# Mutating a minibinder against a DUF3077 protein

The target is a DUF3077 domain-containing protein from Pseudomonadaceae.

Target sequence: MPSGTTDSVPQALAAFNGLFTVRTDVTSGQLHDEAQLRQNAAVGMLHALSSASDLNTLENHLLLDCIMALRLLCSDAAALYAAACERSKAENLLQP

Starting binder sequence: MKYEIIDAEFFDLMGTIWLVVAVENKENPDEQKLRVADDLTEEEAEELRDDEVLLEYVEKEIEN

Modelled complex:
Amino acid sequence: MPSGTTDSVPQALAAFNGLFTVRTDVTSGQLHDEAQLRQNAAVGMLHALSSASDLNTLENHLLLDCIMALRLLCSDAAALYAAACERSKAENLLQP
Amino acid sequence: MKYEIIDAEFFDLMGTIWLVVAVENKENPDEQKLRVADDLTEEEAEELRDDEVLLEYVEKEIEN
């Protein structure tokens, strides 16, 4: 396990308009796992929506909320993948 | 046409392009539809970014 006690360069998490940064003790592997989790959730939602037969009975605002949820999951996943890449570069620079 | 696109988004998930579209039936607003398409090529997705092309695509899918 790489050490999480050494300060890394702080990095913004892009999807949140600068509201969040990645904690210095989070590894690139952890960021990647969180990105994959969100991507897998989005894919699962897309499959469920594609196979559902009664979506037309939902109120319009709920359908729009489904699209927004997918946007958030995908935006979060992309930001986490990007953060994992940046953290991996920082981790490599700290290695002899 | 009797449908209007309320919202649409493309999702590129590692080599699979999905399209999710919410449409409203202007003649019967209580009827809403959500359409999901998967396995779009980049060319197909680019063509569907045109609102008129997208509406025609969705109307075919609803009526099938």

All structures and outcomes here are predicted by a model, and none has been measured.

## The first and second strands

Candidate 1. In the starting binder, our first baseline, A8 on strand 1 hydrogen-bonds through its backbone to target R71, and A22 on strand 2 grazes target L64 and I67. What do the mutations A8V and A22G do?

Result: The pair is computed to be unfavorable, and the binder cannot be placed reliably. Glycine may loosen the strand, but neither mutation is tested alone.

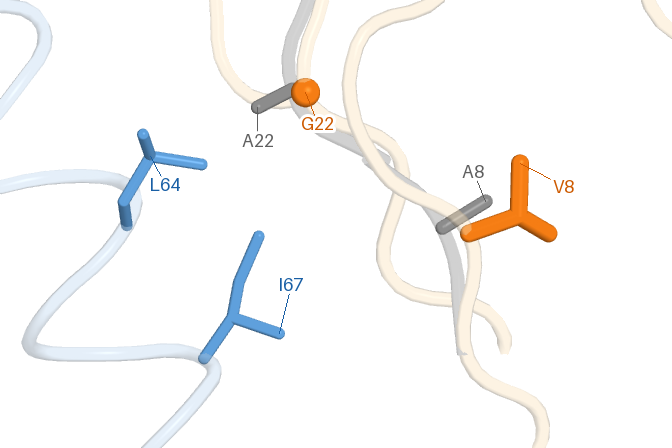
A22G and A8V with target L64 and I67, showing old side chains in gray, new ones in orange and target residues in blue. Only one of the repeated predictions is pictured each time, with dashes for its possible hydrogen bonds; the text follows the consensus of the predictions, so the two can differ.

Candidate 2. Binder L13 rests against target A42, V43 and C74. What if L13S accompanies A8Q, at the backbone link to target R71?

Result: The prediction is unfavorable, with no dependable binding arrangement. A small, polar serine probably suits this nonpolar patch poorly.

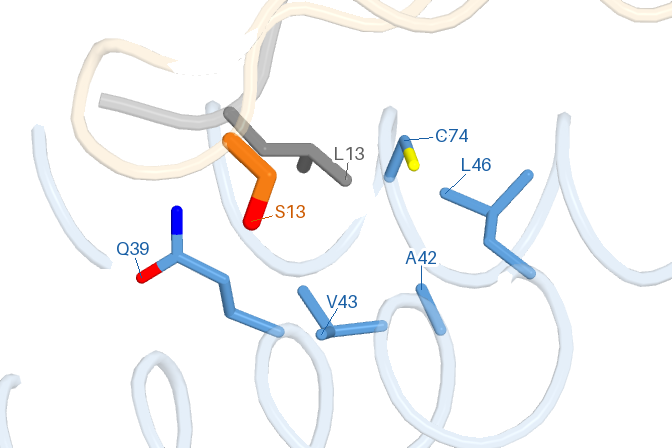
L13S with target A42, V43 and C74.

## The loops and adjoining strands

Candidate 3. In the binder's loops, M14 touches target Q39 and Q32 touches target N60. How do M14Q and Q32L fare?

Result: They are computed to be favorable, and both enter the baseline. Q14 keeps target Q39, adds V43 and hydrogen-bonds to N40. L32 lies against target N60, L63 and L64, with a backbone hydrogen bond to N60. The new bonds, the added nonpolar contact or both could explain the gain.

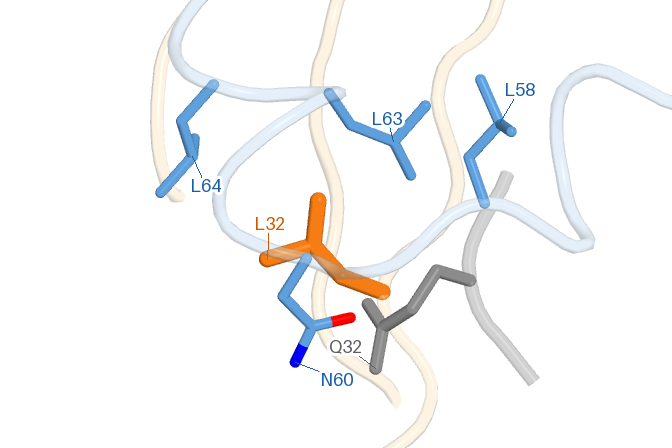
Q32L with target N60, L63 and L64.

Candidate 4. Binder L32 now covers target N60, L63 and L64, while its neighbor K33 meets target N56. What follows from L32R and K33E?

Result: This combination is computed to be unfavorable. E33 gains a hydrogen bond to target N56, but R32 touches only target N60 and loses the backbone bond. Those losses or the rearranged charges may be responsible.

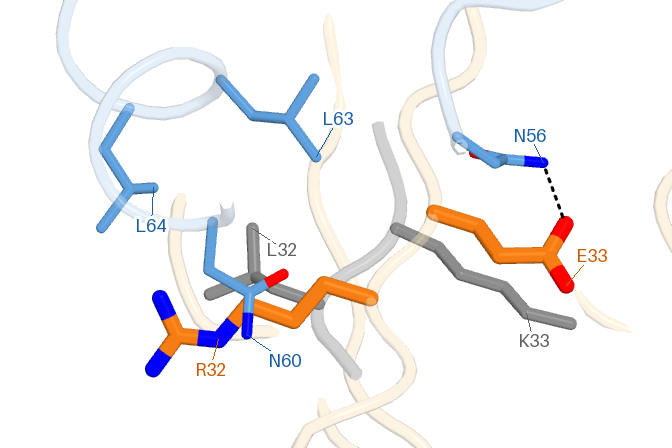
L32R and K33E with target N56, N60, L63 and L64.

Candidate 5. Binder F11, on strand 1, sits among target L46, L70, R71 and C74. Binder L34, on strand 3, contacts target L49, L55, L63 and I67, and its backbone bonds to N56. What about F11Y with L34E?

Result: The computed effect is strongly unfavorable, and no trustworthy complex emerges. Both mutations put polar groups into largely hydrophobic surroundings, where shedding water is likely costly.

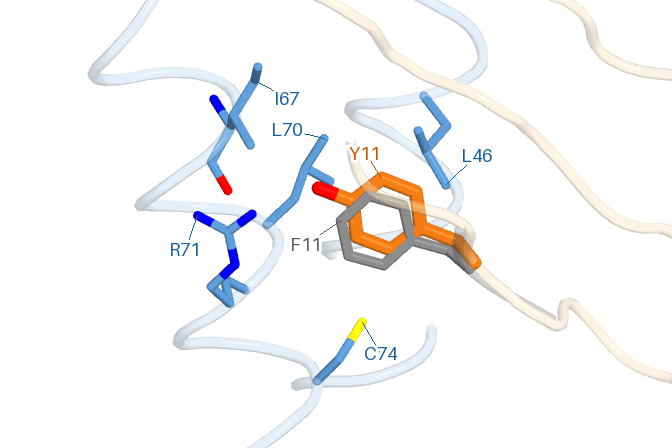
F11Y laid onto the earlier design's pose, with target L46, L70, R71 and C74.

Candidate 6. How do L32I and K33H affect the binder loop that meets target N56, N60, L63 and L64?

Result: The pair is computed to be about neutral, so the baseline stays. I32 retains contact with target N60 and L63, and H33 hydrogen-bonds to target N56. That bond may offset the lost backbone bond and contact with target L64.

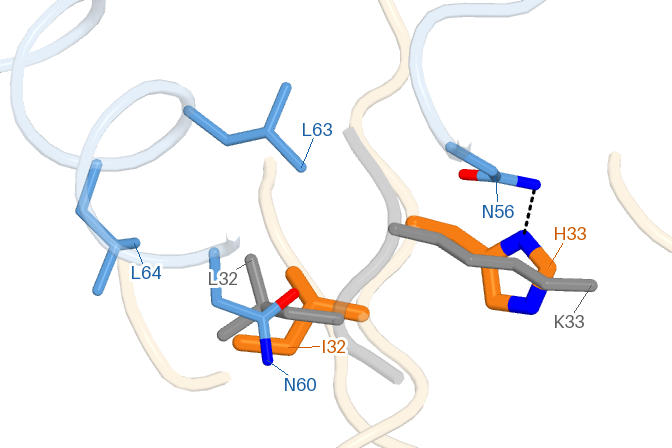
L32I and K33H with target N56, N60, L63 and L64.

## Around target R71 and N60

Candidate 7. Binder D7 and E9, on strand 1, both form salt bridges with target R71, and D7 also touches target I67. What happens with D7E and E9W?

Result: The outcome is computed to be strongly unfavorable. E7 has no lasting contact, and W9 leans on target I67. Both salt bridges vanish, as do hydrogen bonds from binder A8, Q14 and L32. Target R71 seems to need well-placed acids, since E7 keeps the charge without keeping the bridge.

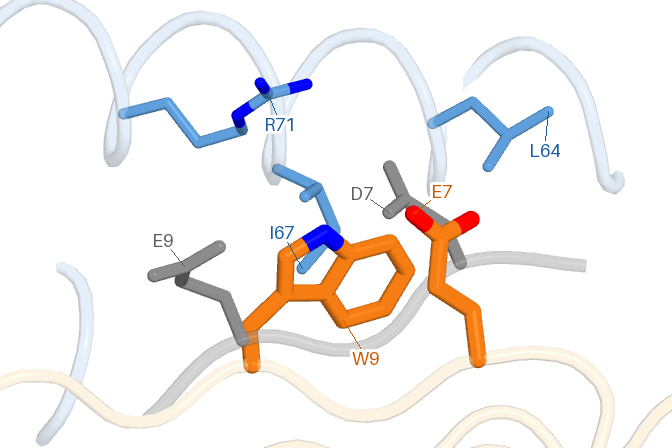
D7E and E9W with target L64, I67 and R71.

Candidate 8. Binder loop residue E31 only brushes target N60, while K33 contacts target N56. What comes of E31I and K33V?

Result: The prediction is essentially unchanged, and neither is kept. I31 stays peripheral, V33 makes no persistent contact, and binder L32 loses target L63. These loop contacts appear to matter little in this baseline.

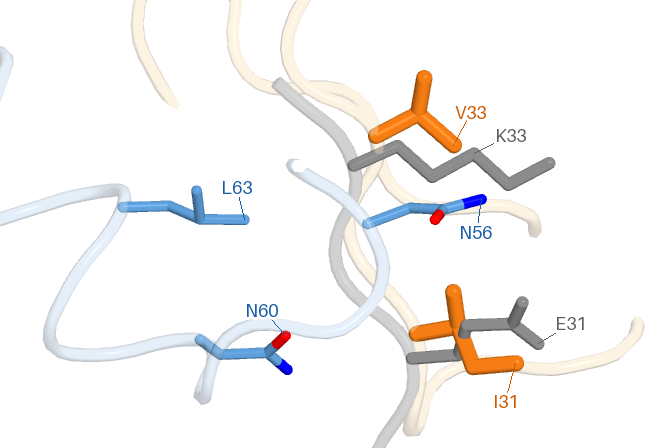
E31I and K33V with target N56, N60 and L63.

Candidate 9. Binder F11 faces target L46, L70, R71 and C74, and L32 faces target N60, L63 and L64. How does F11D with L32Q turn out?

Result: It is computed to be very unfavorable, leaving the binder's position uncertain. Aspartate removes a large ring and brings charge near target leucines, which is the likelier cause, although the pairing cannot prove it.

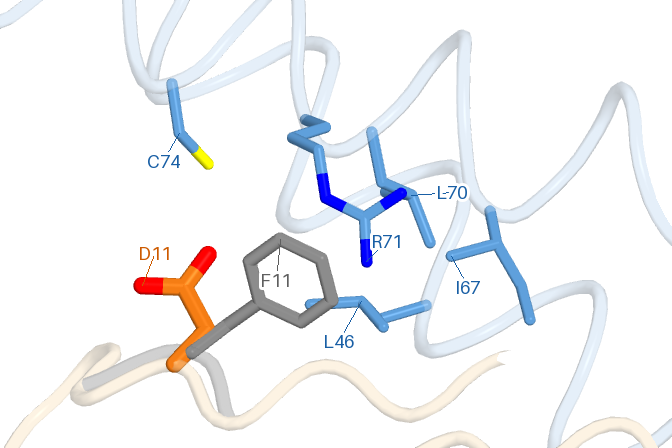
F11D overlaid on the earlier design's pose, with target L46, L70, R71 and C74.

Candidate 10. Binder P29, in a loop, skims target N60. What if P29F joins F11Y, at the site lined by target L46, L70, R71 and C74?

Result: The computed outcome is strongly unfavorable, without a reliable placement. Tyrosine has now fared badly with different partners, suggesting that this site does not accommodate its hydroxyl.

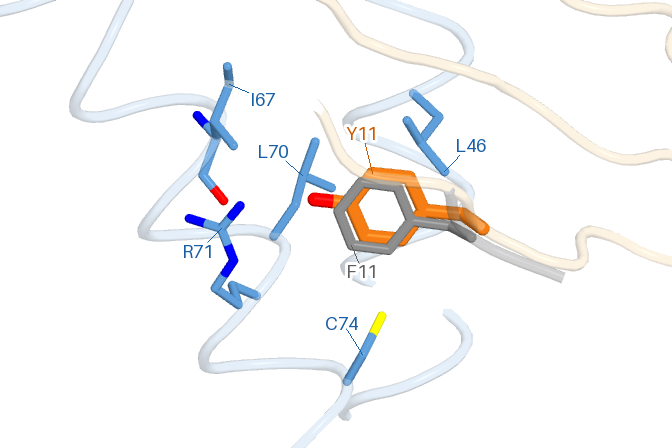
F11Y superimposed on the earlier design's pose, with target L46, L70, R71 and C74.

## The hydrophobic helix faces

Candidate 11. In this baseline, binder L13 touches target Q39, V43 and C74, while L34 lies against target L49, L55, L63 and I67. What do L13V and L34K do?

Result: Together they are computed to be unfavorable. V13 loses target C74. K34 gains a hydrogen bond to the backbone of target L58 but gives up L49 and I67. Binder D7 and A8 also lose their bonds to target R71. The added bond apparently cannot repay these losses.

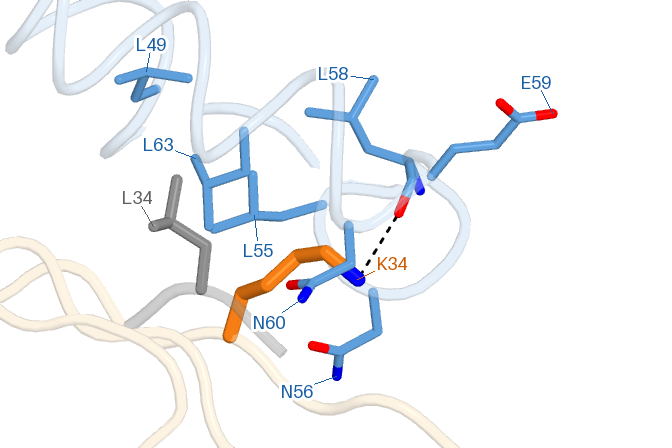
L34K with target L49, L55, L58 and L63.

Candidate 12. Binder W18, on strand 2, covers target L46 and H47. What is the effect of W18F plus L32Q, which replaces the leucine beside target N60, L63 and L64?

Result: The prediction is unfavorable. F18 keeps the same partners, while Q32 contacts only target N60, forming a hydrogen bond. A smaller ring may bury less surface, though the loop mutation could also contribute.

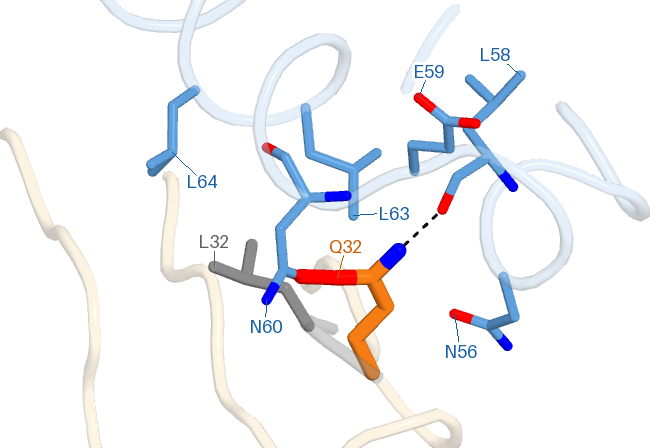
L32Q with target N60, L63 and L64.

Candidate 13. Binder I6, on strand 1, touches target L64, as does binder L32. What if L32Q is paired with I6L?

Result: This pair is computed to be favorable and becomes the baseline. L6 contacts target N60, while Q32 only grazes target L55 and N56. Binder D7 gains target L64 and K33 gains target L63, although L34 loses target I67. The interface seems to resettle so that leucine at position 32 is dispensable.

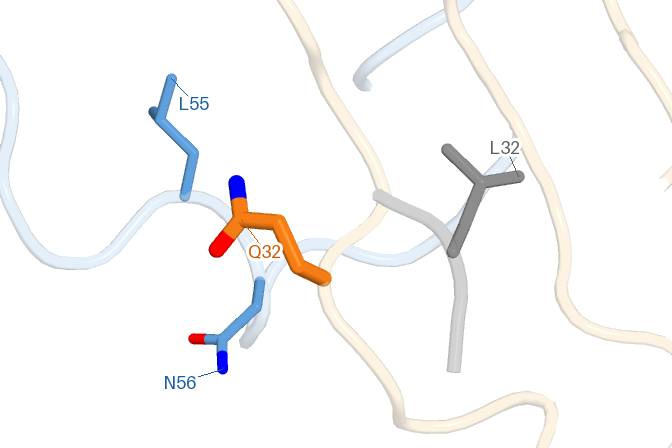
L32Q with target L55 and N56, the old binder laid onto the new pose.

## The second strand and the following loop

Candidate 14. Binder A22 lightly touches target L63, L64 and I67. Binder K33 now contacts target L63 and hydrogen-bonds to N60 and the L58 backbone. How do A22L and K33E fare?

Result: They are computed to be unfavorable. L22 settles against target L63 and L64, but E33 touches only target N56, and binder L6 loses target N60. Glutamate cannot donate hydrogen bonds as lysine does, which may outweigh the added packing.

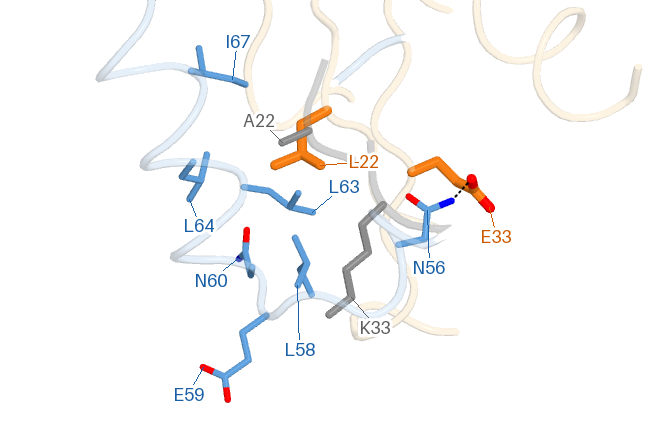
A22L and K33E with target N56, L58, N60, L63 and L64.

Candidate 15. Binder V20 rests on target I67, and loop residue E31 scarcely reaches target N56. What follows from V20A and E31N?

Result: The computed change is unfavorable. N31 remains marginal, A20 hardly reaches target I67, and binder K33 loses target L63. Alanine probably leaves a gap, even though binder L34 regains target I67.

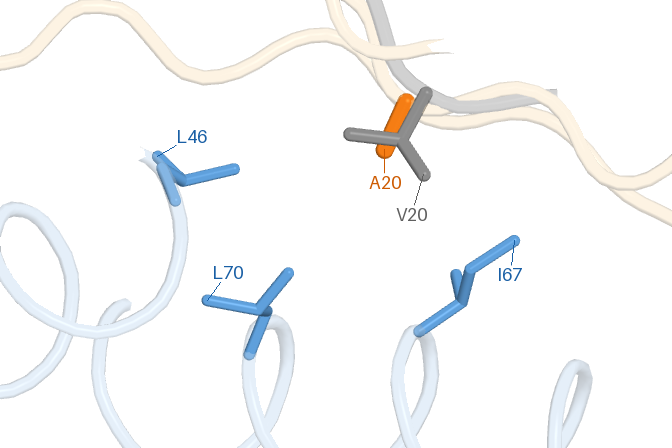
V20A with target L46, I67 and L70.

## Along the first strand

Candidate 16. Binder L13 contacts target A42, V43 and C74, while loop residue D30 brushes target N56. What about L13F with D30Q?

Result: The pair is computed to be unfavorable. F13 adds target Q39 and L46, and Q30 has no stable partner. Binder Q14 loses its bond to target N40, and K33 loses target L63. The larger ring may displace neighboring interactions even as it touches more.

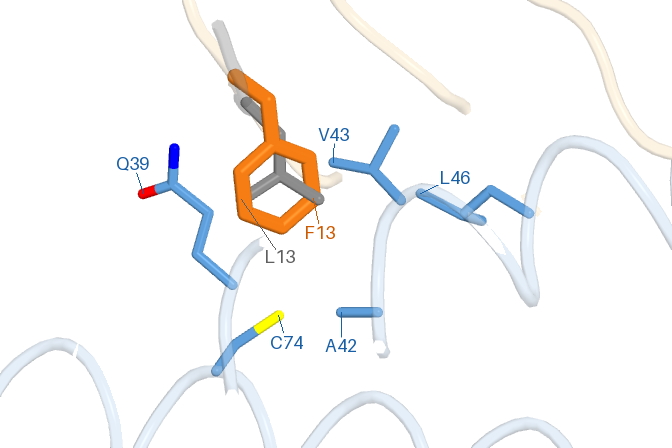
L13F with target Q39, A42, V43, L46 and C74.

Candidate 17. Binder E9 pairs with target R71, and A22 sits just within reach of target L63, L64 and I67. What do E9R and A22Y do?

Result: The prediction is strongly unfavorable, with no well-defined complex. Arginine probably repels target R71, and tyrosine may crowd the helix, but their effects cannot be separated.

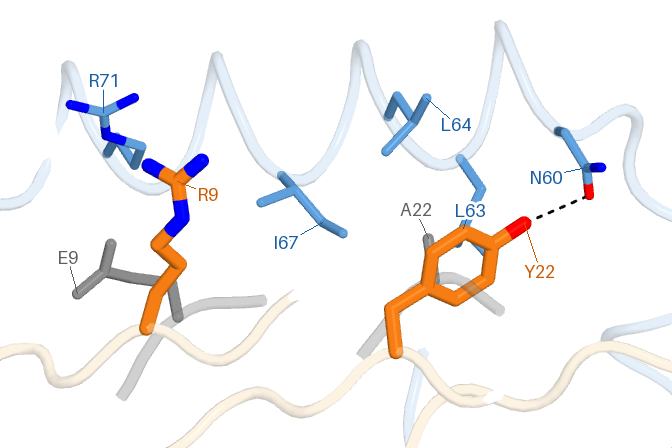
E9R and A22Y with target L63, L64, I67 and R71.

Candidate 18. Binder A8 bonds through its backbone to target R71, while Q14 touches target Q39 and bonds to N40. How do A8S and Q14K turn out?

Result: They are computed to be unfavorable, although both positions keep their interactions. Elsewhere, binder L6, D7 and K33 lose contacts while Q32 and L34 gain some. The local contacts do not explain the outcome.

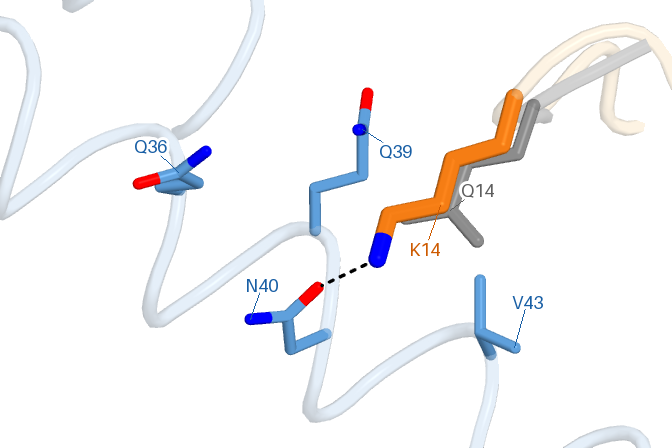
Q14K with target Q36, Q39, N40 and V43.

## The whole interface

Candidate 13 is the best design. It carries I6L and M14Q, with position 32 back to glutamine. It is computed to be far more favorable than the start, and its interface is predicted with moderate confidence.

Final binder sequence: MKYEILDAEFFDLQGTIWLVVAVENKENPDEQKLRVADDLTEEEAEELRDDEVLLEYVEKEIEN

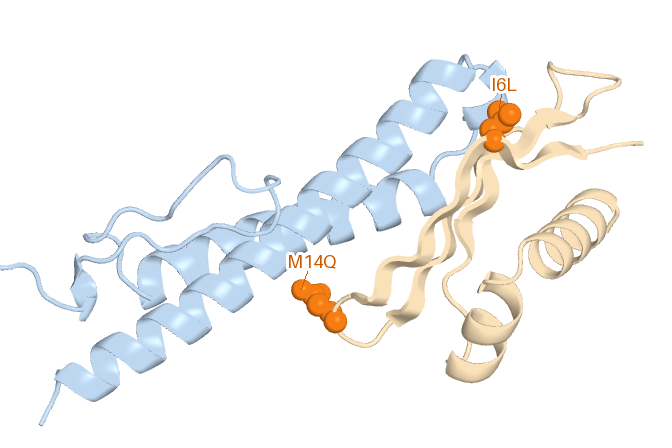
The final complex, with the target pale blue, the binder pale orange and side chains that differ from the start as orange spheres.

Because mutations come in pairs, preferences at single positions are inferences. The predictions favor a hydrophobic binder face against the target's helices: phenylalanine at 11, leucine at 13 and 34, tryptophan at 18 and valine at 20. The untested binder V36 extends that face to target L49 and S50. Alongside it, they favor acidic D7 and E9 and the A8 backbone gripping target R71.

At the edges, the predictions favor binder Q14 bonding to target N40, and binder L6 together with Q32. In that setting, binder K33 bonds to target L58 and N60, and binder E24 also bonds to target N60.

The predictions argue most strongly against polar or charged replacements at binder positions 11 and 34, and against losing the salt bridges to target R71. They also disfavor designs that resize L13, shrink W18 or V20, put glutamate at 33, or replace the alanines at 8 and 22.